# Binder swaps against NfuA

The target is the Fe/S biogenesis protein NfuA from Tautonia.

Target sequence: MSQPDPCTSSGPGPDLRARIEEVLDQSVRPELRADGGDVELVGIDDDCIVQIRLSGACQGCSSAAIALTFQIEATVKDRIPEVRFLEPVP

Starting binder: SNEEKLIRKIKSFFYYVKRMAEFVSKKRIEKQKDMLISIAEELMSEIENMPTKSEELLKYGDDLSEIKEMLSSGEIDMEELLKVLDEILQ

Predicted complex (target, then binder):
């Protein structure tokens, strides 16, 4: 059984970015800001990879940034199942 | 505990590599491989620096070494990489 791919060959649907921003604001940023960090949604590329930039205590591309990115991804996918992969960028 | 936190980072790294291999092209993984190798080495060093090491942590150290070697090969065998990561993360 397969599901339709909401992220077509030319990129995500027109409101996917806004939906991701809403999930980040509601479910991710309050926790990050409490720990002195934050997250920026940089964009969604043509492969439907969601690019985020972490700031504060977890910025950069380290083992800590990867761990946090996975946690954020899980939160986003719980609300937006068509999101498949988040990538931290510098 | 410090060991539990390290194991969580290690598992997050394995999940990240697995999801990257599932959802992005081999060409993109090859562009990222030096970063991935560096993170594996960071985690292996953190294991070496633990004052005591459980059998679980030592097993993950061996797993990290295996993933690092696979990423370091001249041409990454994506099918084998996914198989190994699935076995690690069962």
């Amino acid at each position: 059984m397969s599901q339709p791919d909401p992220c077509t060959s030319s990129g995500p649907g027109p409101d996917l970015r806004a939906r991701i921003e809403e999930v980040l604001d509601q479910s991710v940023r309050p926790e990050l800001r409490a720990d002195g960090g934050d997250v920026e949604l940089v964009g969604i590329d043509d492969d439907c990879i969601v690019q985020i930039r972490l700031s504060g205590a977890c910025q950069g591309c380290s083992s800590a940034a990867i761990a946090l990115t996975f946690q954020i991804e899980a939160t986003v996918k719980d609300r937006i199942p068509e999101v498949r992969f988040l990538e931290p960028v510098p | 505990s410090n060991e539990e936190k390290l194991i969580r980072k290690i598992k997050s790294f394995f999940y990240y590599v697995k999801r990257m291999a599932e959802f992005v092209s081999k060409k993109r993984i090859e562009k990222q491989k030096d970063m991935l190798i560096s993170i594996a080495e960071e985690l292996m060093s953190e294991i070496e620096n633990m004052p005591t090491k459980s059998e679980e942590l030592l097993k993950y150290g061996d797993d990290l070494s295996e993933i690092k070697e696979m990423l370091s090969s001249g041409e990454i065998d994506m099918e084998e990489l996914l198989k190994v990561l699935d076995e690690i993360l069962q």

All structures and outcomes here come from computation, not measurement.

## L43H

Problem: Binder L43, on helix 2, rests against target S63. Would you keep L43H or drop it?

Solution: Drop it; predicted binding suffers, and the starting design remains the reference. The variant cannot be placed reliably. A polar ring may fit here less well than leucine.

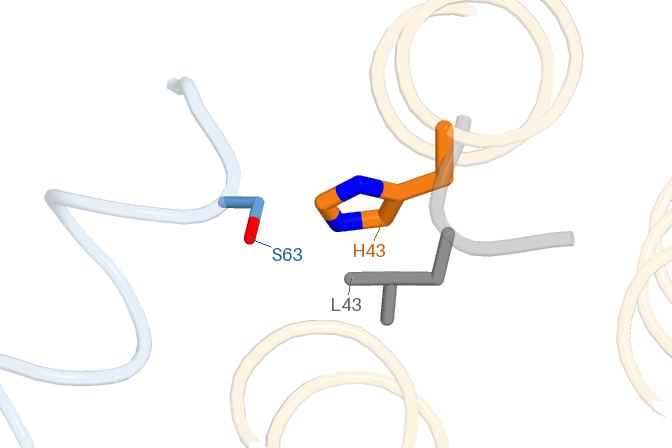
L43H beside target S63, with the old side chain gray, the new one orange and target residues blue. Dashes in these pictures mark polar contacts in a single prediction; the discussion ignores those that don't recur across predictions.

## Y16I and E42K

Problem: Binder Y16, on helix 1, touches target I66, F85 and P88, while binder E42 hydrogen-bonds to target S63. Is Y16I with E42K bad news?

Solution: Yes, predicted binding suffers badly, and the placement is uncertain. Either the lost ring or the reversed charge could be responsible.

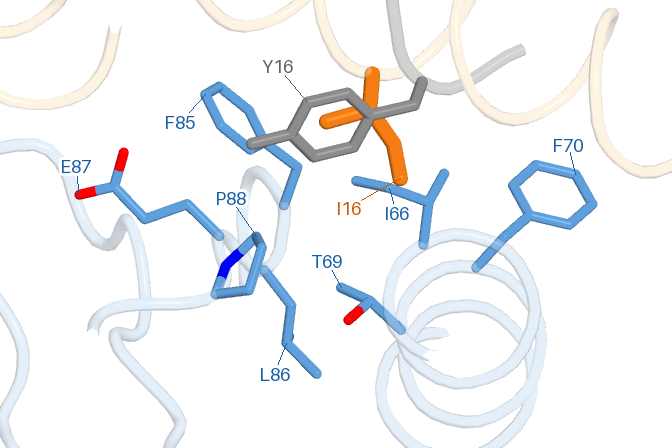
Y16I among target I66, F70, F85, E87 and P88.

## F23K and K31R

Problem: Binder F23, on helix 1, leans on target R84; K31, on helix 2, has no steady partner. What is the likely effect of F23K with K31R?

Solution: A large predicted gain, making this the reference. K23 forms a backbone hydrogen bond with target R84 and touches F85, while R31 grazes target D47. Binder Y16 trades target F85 and P88 for F70 and a hydrogen bond to E87. Added positive charge may suit the nearby acidic residues, but this variant cannot separate the swaps.

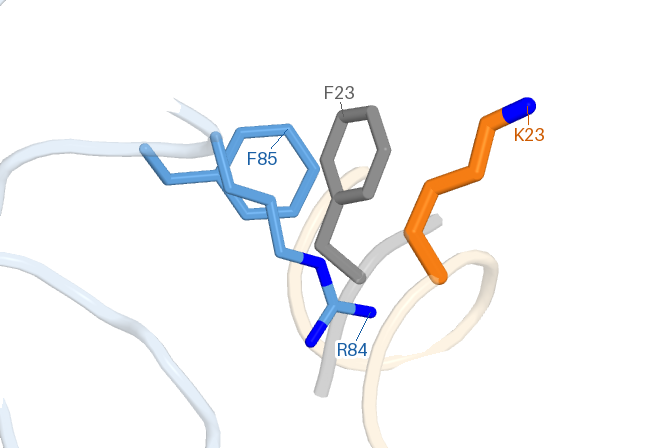
F23K beside target R84 and F85.

## Q32S

Problem: Binder Q32, on helix 2, hydrogen-bonds to target E87. Does Q32S improve binding?

Solution: No, it is a large predicted regression. S32 only brushes E87, and binder R19 loses its hydrogen bond to the backbone of target L86. Serine is probably too short to replace glutamine.

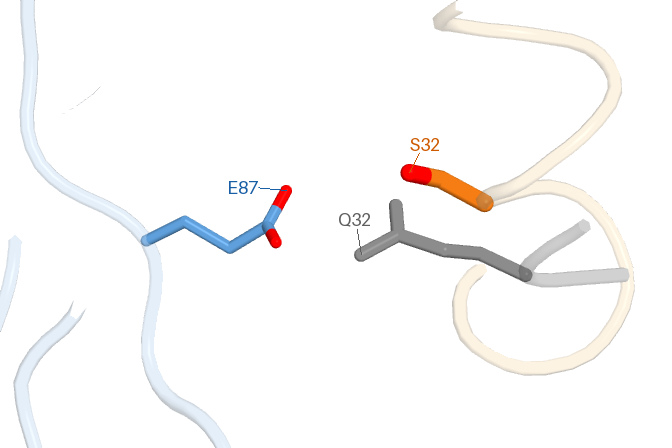
Q32S beside target E87.

## R31K

Problem: Binder R31 makes light contact with target D47. Assume R31K is introduced. Is binding predicted to drop?

Solution: Yes, steeply. K31 finds no steady partner, and binder Y16 loses its bond to target E87. Both side chains are positive, so arginine's reach and broad tip may matter. This reversal suggests that R31 contributes to the earlier gain.

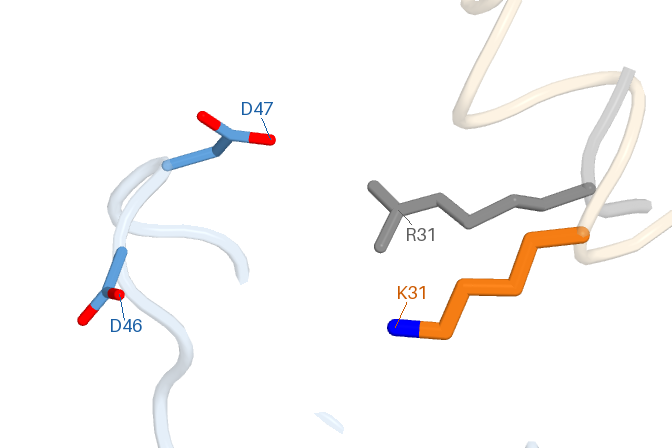
R31K near target D46 and D47.

## I39R

Problem: Binder I39, on helix 2, nestles against target C61, S62, S63 and I66. Is I39R favourable or unfavourable?

Solution: Strongly unfavourable in the prediction, with no dependable docking. A long, charged side chain probably fits poorly in this snug spot.

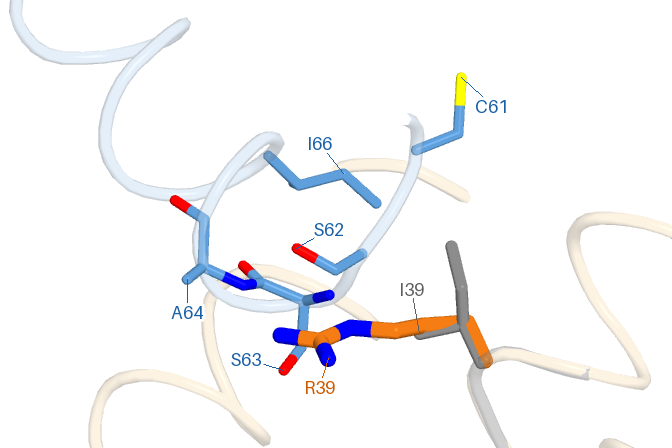
I39R laid onto the earlier design's pose, near target C61, S62, S63 and I66.

## Y16A

Problem: Binder Y16 touches target I66 and F70 and hydrogen-bonds to E87. Would you keep Y16A or drop it?

Solution: Drop it; predicted binding falls sharply, and no clear arrangement emerges. Alanine presumably leaves a gap where the ring covers hydrophobic surface.

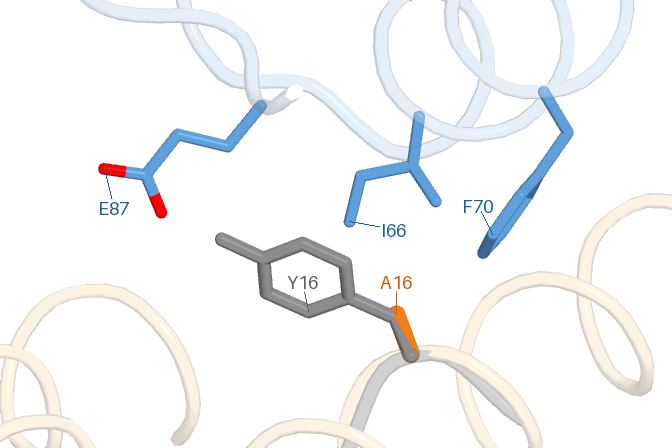
Y16A laid onto the earlier design's pose, near target I66, F70 and E87.

## R19L and E46Y

Problem: Binder R19, on helix 1, forms a salt bridge with target E73, touches F70 and F85, and bonds to the L86 backbone. Binder E46 skims target S63. Is R19L with E46Y bad news?

Solution: Yes, predicted binding is much weaker, and the complex is poorly defined. Leucine cannot form arginine's polar bonds, though the bulky tyrosine may also hurt.

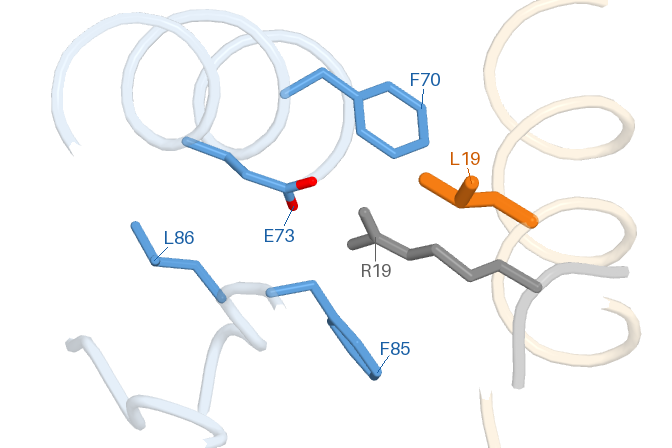
R19L among target F70, E73, F85 and L86.

## Y15V

Problem: Binder Y15, on helix 1, lies against target F70. What is the likely effect of Y15V?

Solution: A large predicted loss. V15 still reaches F70, but binder R19 loses its bond to the target L86 backbone. Valine probably covers F70 less well than a broad ring does.

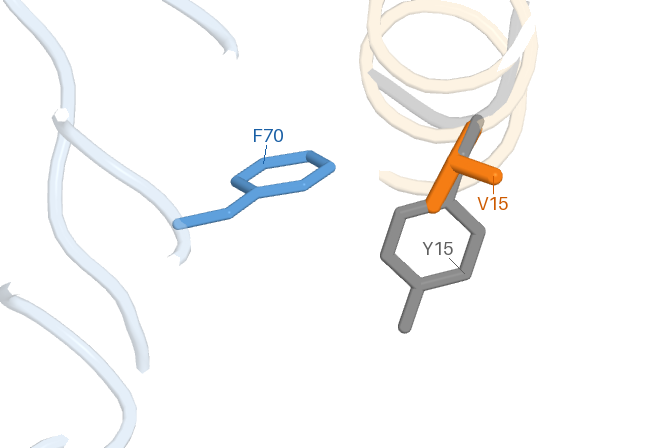
Y15V beside target F70.

## Y16H and K23F

Problem: Binder Y16 meets target I66, F70 and E87; binder K23 has a backbone bond with target R84 and touches F85. Does Y16H with K23F improve binding?

Solution: No, the predicted regression is large. H16 touches target I66, F85 and E87, and F23 touches R84 and F85, but both positions lose their hydrogen bonds. So do binder R19 and Q32. Weaker polar pairing may explain the result, with neither swap isolated.

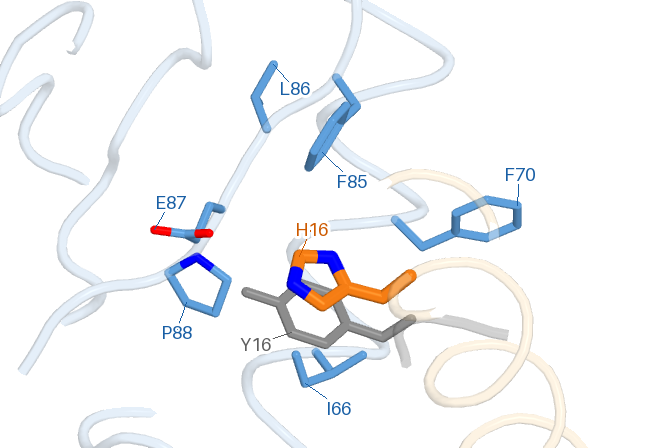
Y16H among target I66, F70, F85, E87 and P88.

## R19L and M35W

Problem: Binder R19 pairs with target E73 and contacts F70, F85 and L86. Binder M35, on helix 2, touches target C61. With R19L and M35W, is binding predicted to drop?

Solution: Yes, heavily, leaving no trustworthy placement. The missing salt bridge is again a suspect, but tryptophan could also crowd the interface.

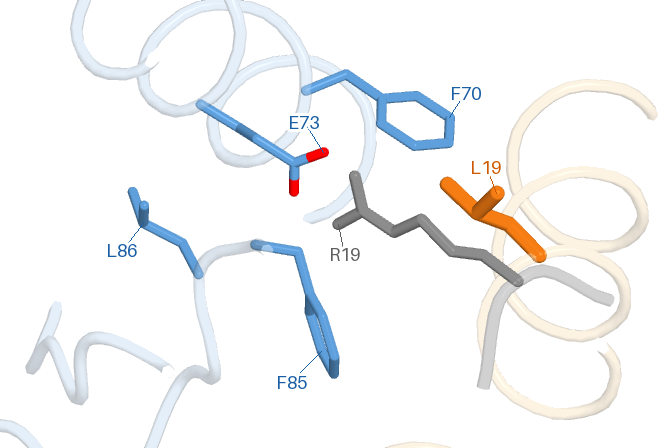
R19L near target F70, E73, F85 and L86.

## Y15H and L43K

Problem: Binder Y15 contacts target F70, and binder L43 contacts target S63. Is Y15H with L43K favourable or unfavourable?

Solution: Very unfavourable as modelled, and the docking is unresolved. Both swaps make a contact more polar, and either might cause the loss.

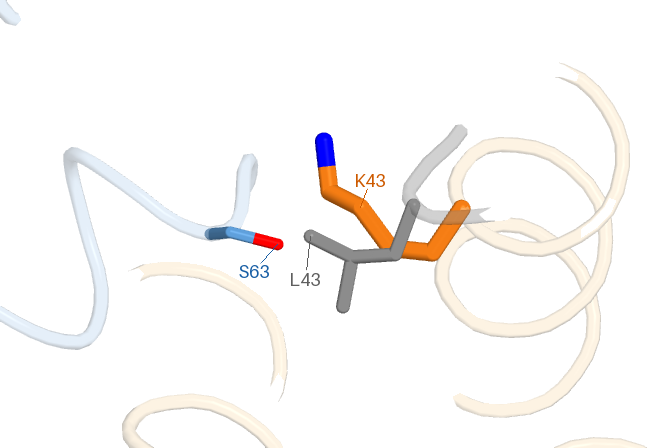
L43K beside target S63.

## R8H

Problem: Binder R8, on helix 1, has no lasting target contact. Would you keep R8H or drop it?

Solution: Keep it; predicted binding improves, and this becomes the reference. H8 just reaches target A67. A compact side chain may suit this edge, though so faint a contact explains little.

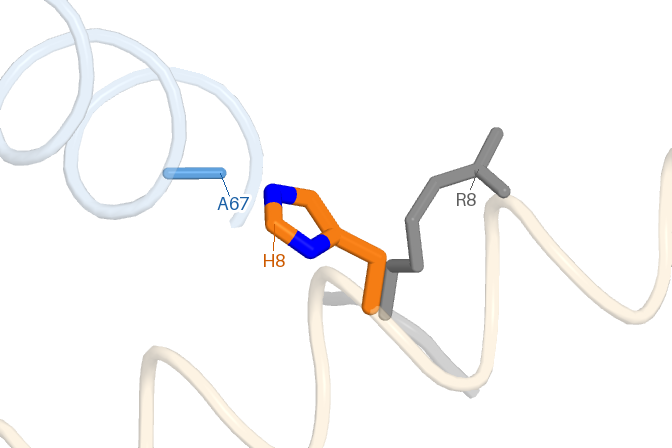
R8H beside target A67.

## K9N

Problem: Binder K9, on helix 1, sits against target S63 and A64. Is K9N bad news?

Solution: No, predicted binding rises, and K9N joins the reference. N9 keeps both partners. Binder S12 gains contact with target I66, while Y16 gains target P88 but loses its E87 hydrogen bond. A shorter, neutral side chain may let the helix settle better.

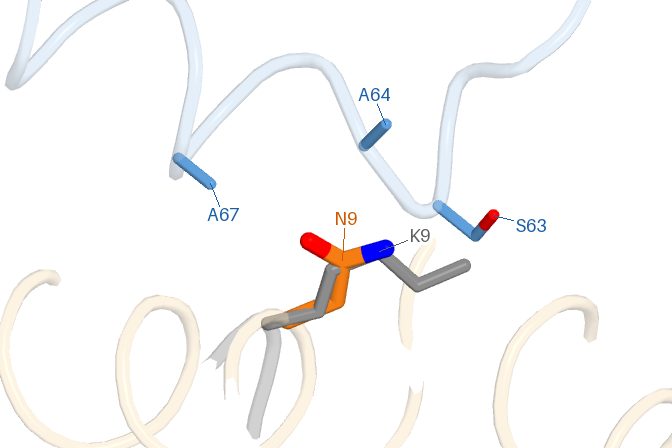
K9N near target S63, A64 and A67.

## R28K

Problem: Binder R28, on helix 2, forms salt bridges with target D45, D47 and E87 and touches I49. What is the likely effect of R28K?

Solution: A predicted loss. K28 holds D45 and E87 but gives up D47 and I49. Lysine's small tip probably cannot span the acidic cluster as arginine's does.

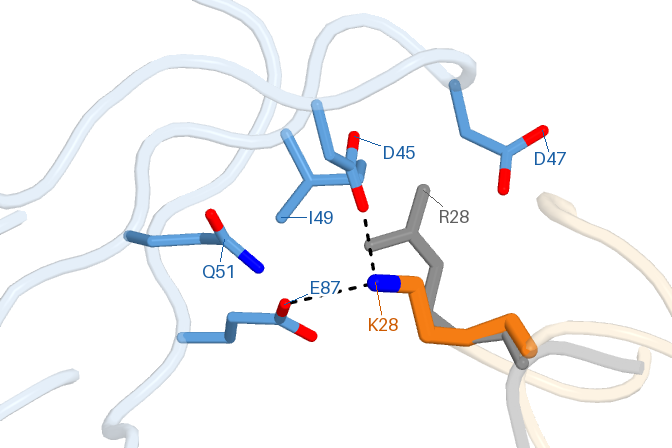
R28K among target D45, D47, I49 and E87.

## Y15H

Problem: Binder Y15 still rests on target F70. Does Y15H alone improve binding?

Solution: No, it is a large predicted regression. H15 keeps touching F70, but binder S12 loses target I66 and Y16 loses target P88. Together with Y15V, this suggests that F70 needs a large ring as its partner.

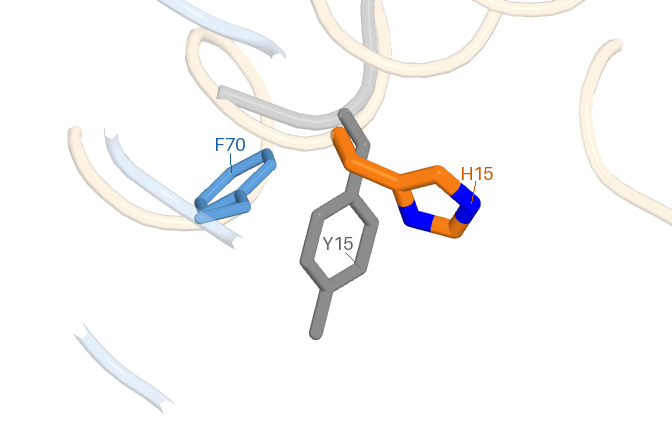
Y15H beside target F70.

## R19M

Problem: Binder R19 lies along target F70 and F85 and forms a salt bridge with E73. Assume R19M is introduced. Is binding predicted to drop?

Solution: Yes, greatly, and the binder's position becomes uncertain. Methionine is long and flexible but uncharged, so the E73 pairing probably matters, consistent with both R19L variants.

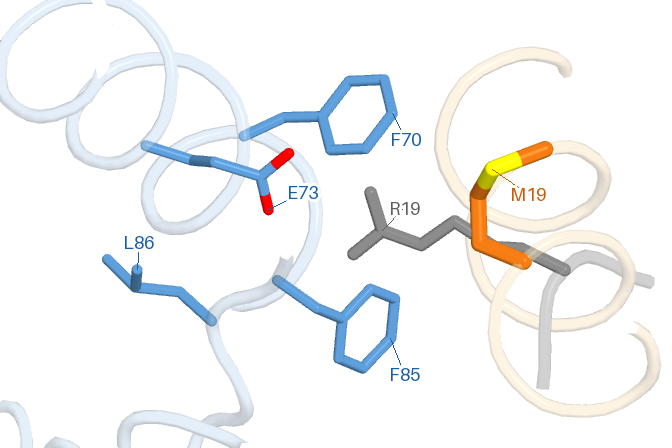
R19M among target F70, E73, F85 and L86.

## The resulting design

The best design carries R8H, K9N, F23K and K31R. Its modelled interface is confident, and it is predicted to bind far better than the start.

Final binder: SNEEKLIHNIKSFFYYVKRMAEKVSKKRIERQKDMLISIAEELMSEIENMPTKSEELLKYGDDLSEIKEMLSSGEIDMEELLKVLDEILQ

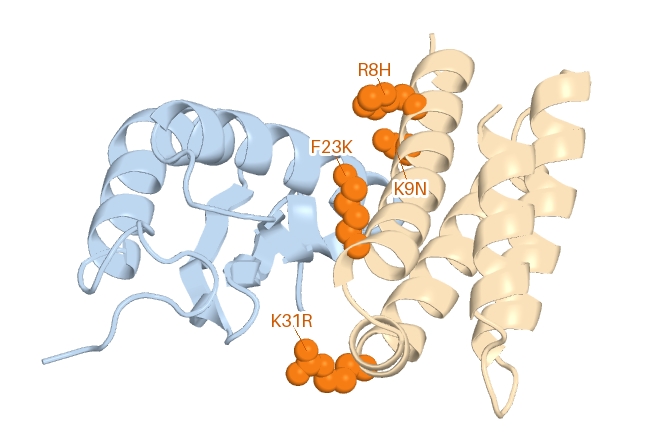
The whole final complex, with the target pale blue, the binder pale orange and side chains that differ from the start as orange spheres.

## What NfuA wants from a binder

The predictions favor tyrosines at binder positions 15 and 16, covering the hydrophobic surface around target F70 and I66. Binder I39 and L43 are best left aliphatic, beside target I66 and S63.

They also favor arginine at binder 19 for target E73, at 28 for target D45, D47 and E87, and at 31 near target D47. Glutamine suits binder 32, which finally bonds to the target P88 backbone. K23 lies by target R84 and F85, though its own benefit is never isolated. Near target S63, A64 and A67, the binder does better with the compact H8 and N9.

The changes to avoid, by these predictions, are shrinking the tyrosines or Q32, removing the charge at 19, substituting lysine at 28 or 31, and putting arginine at 39 or histidine at 43.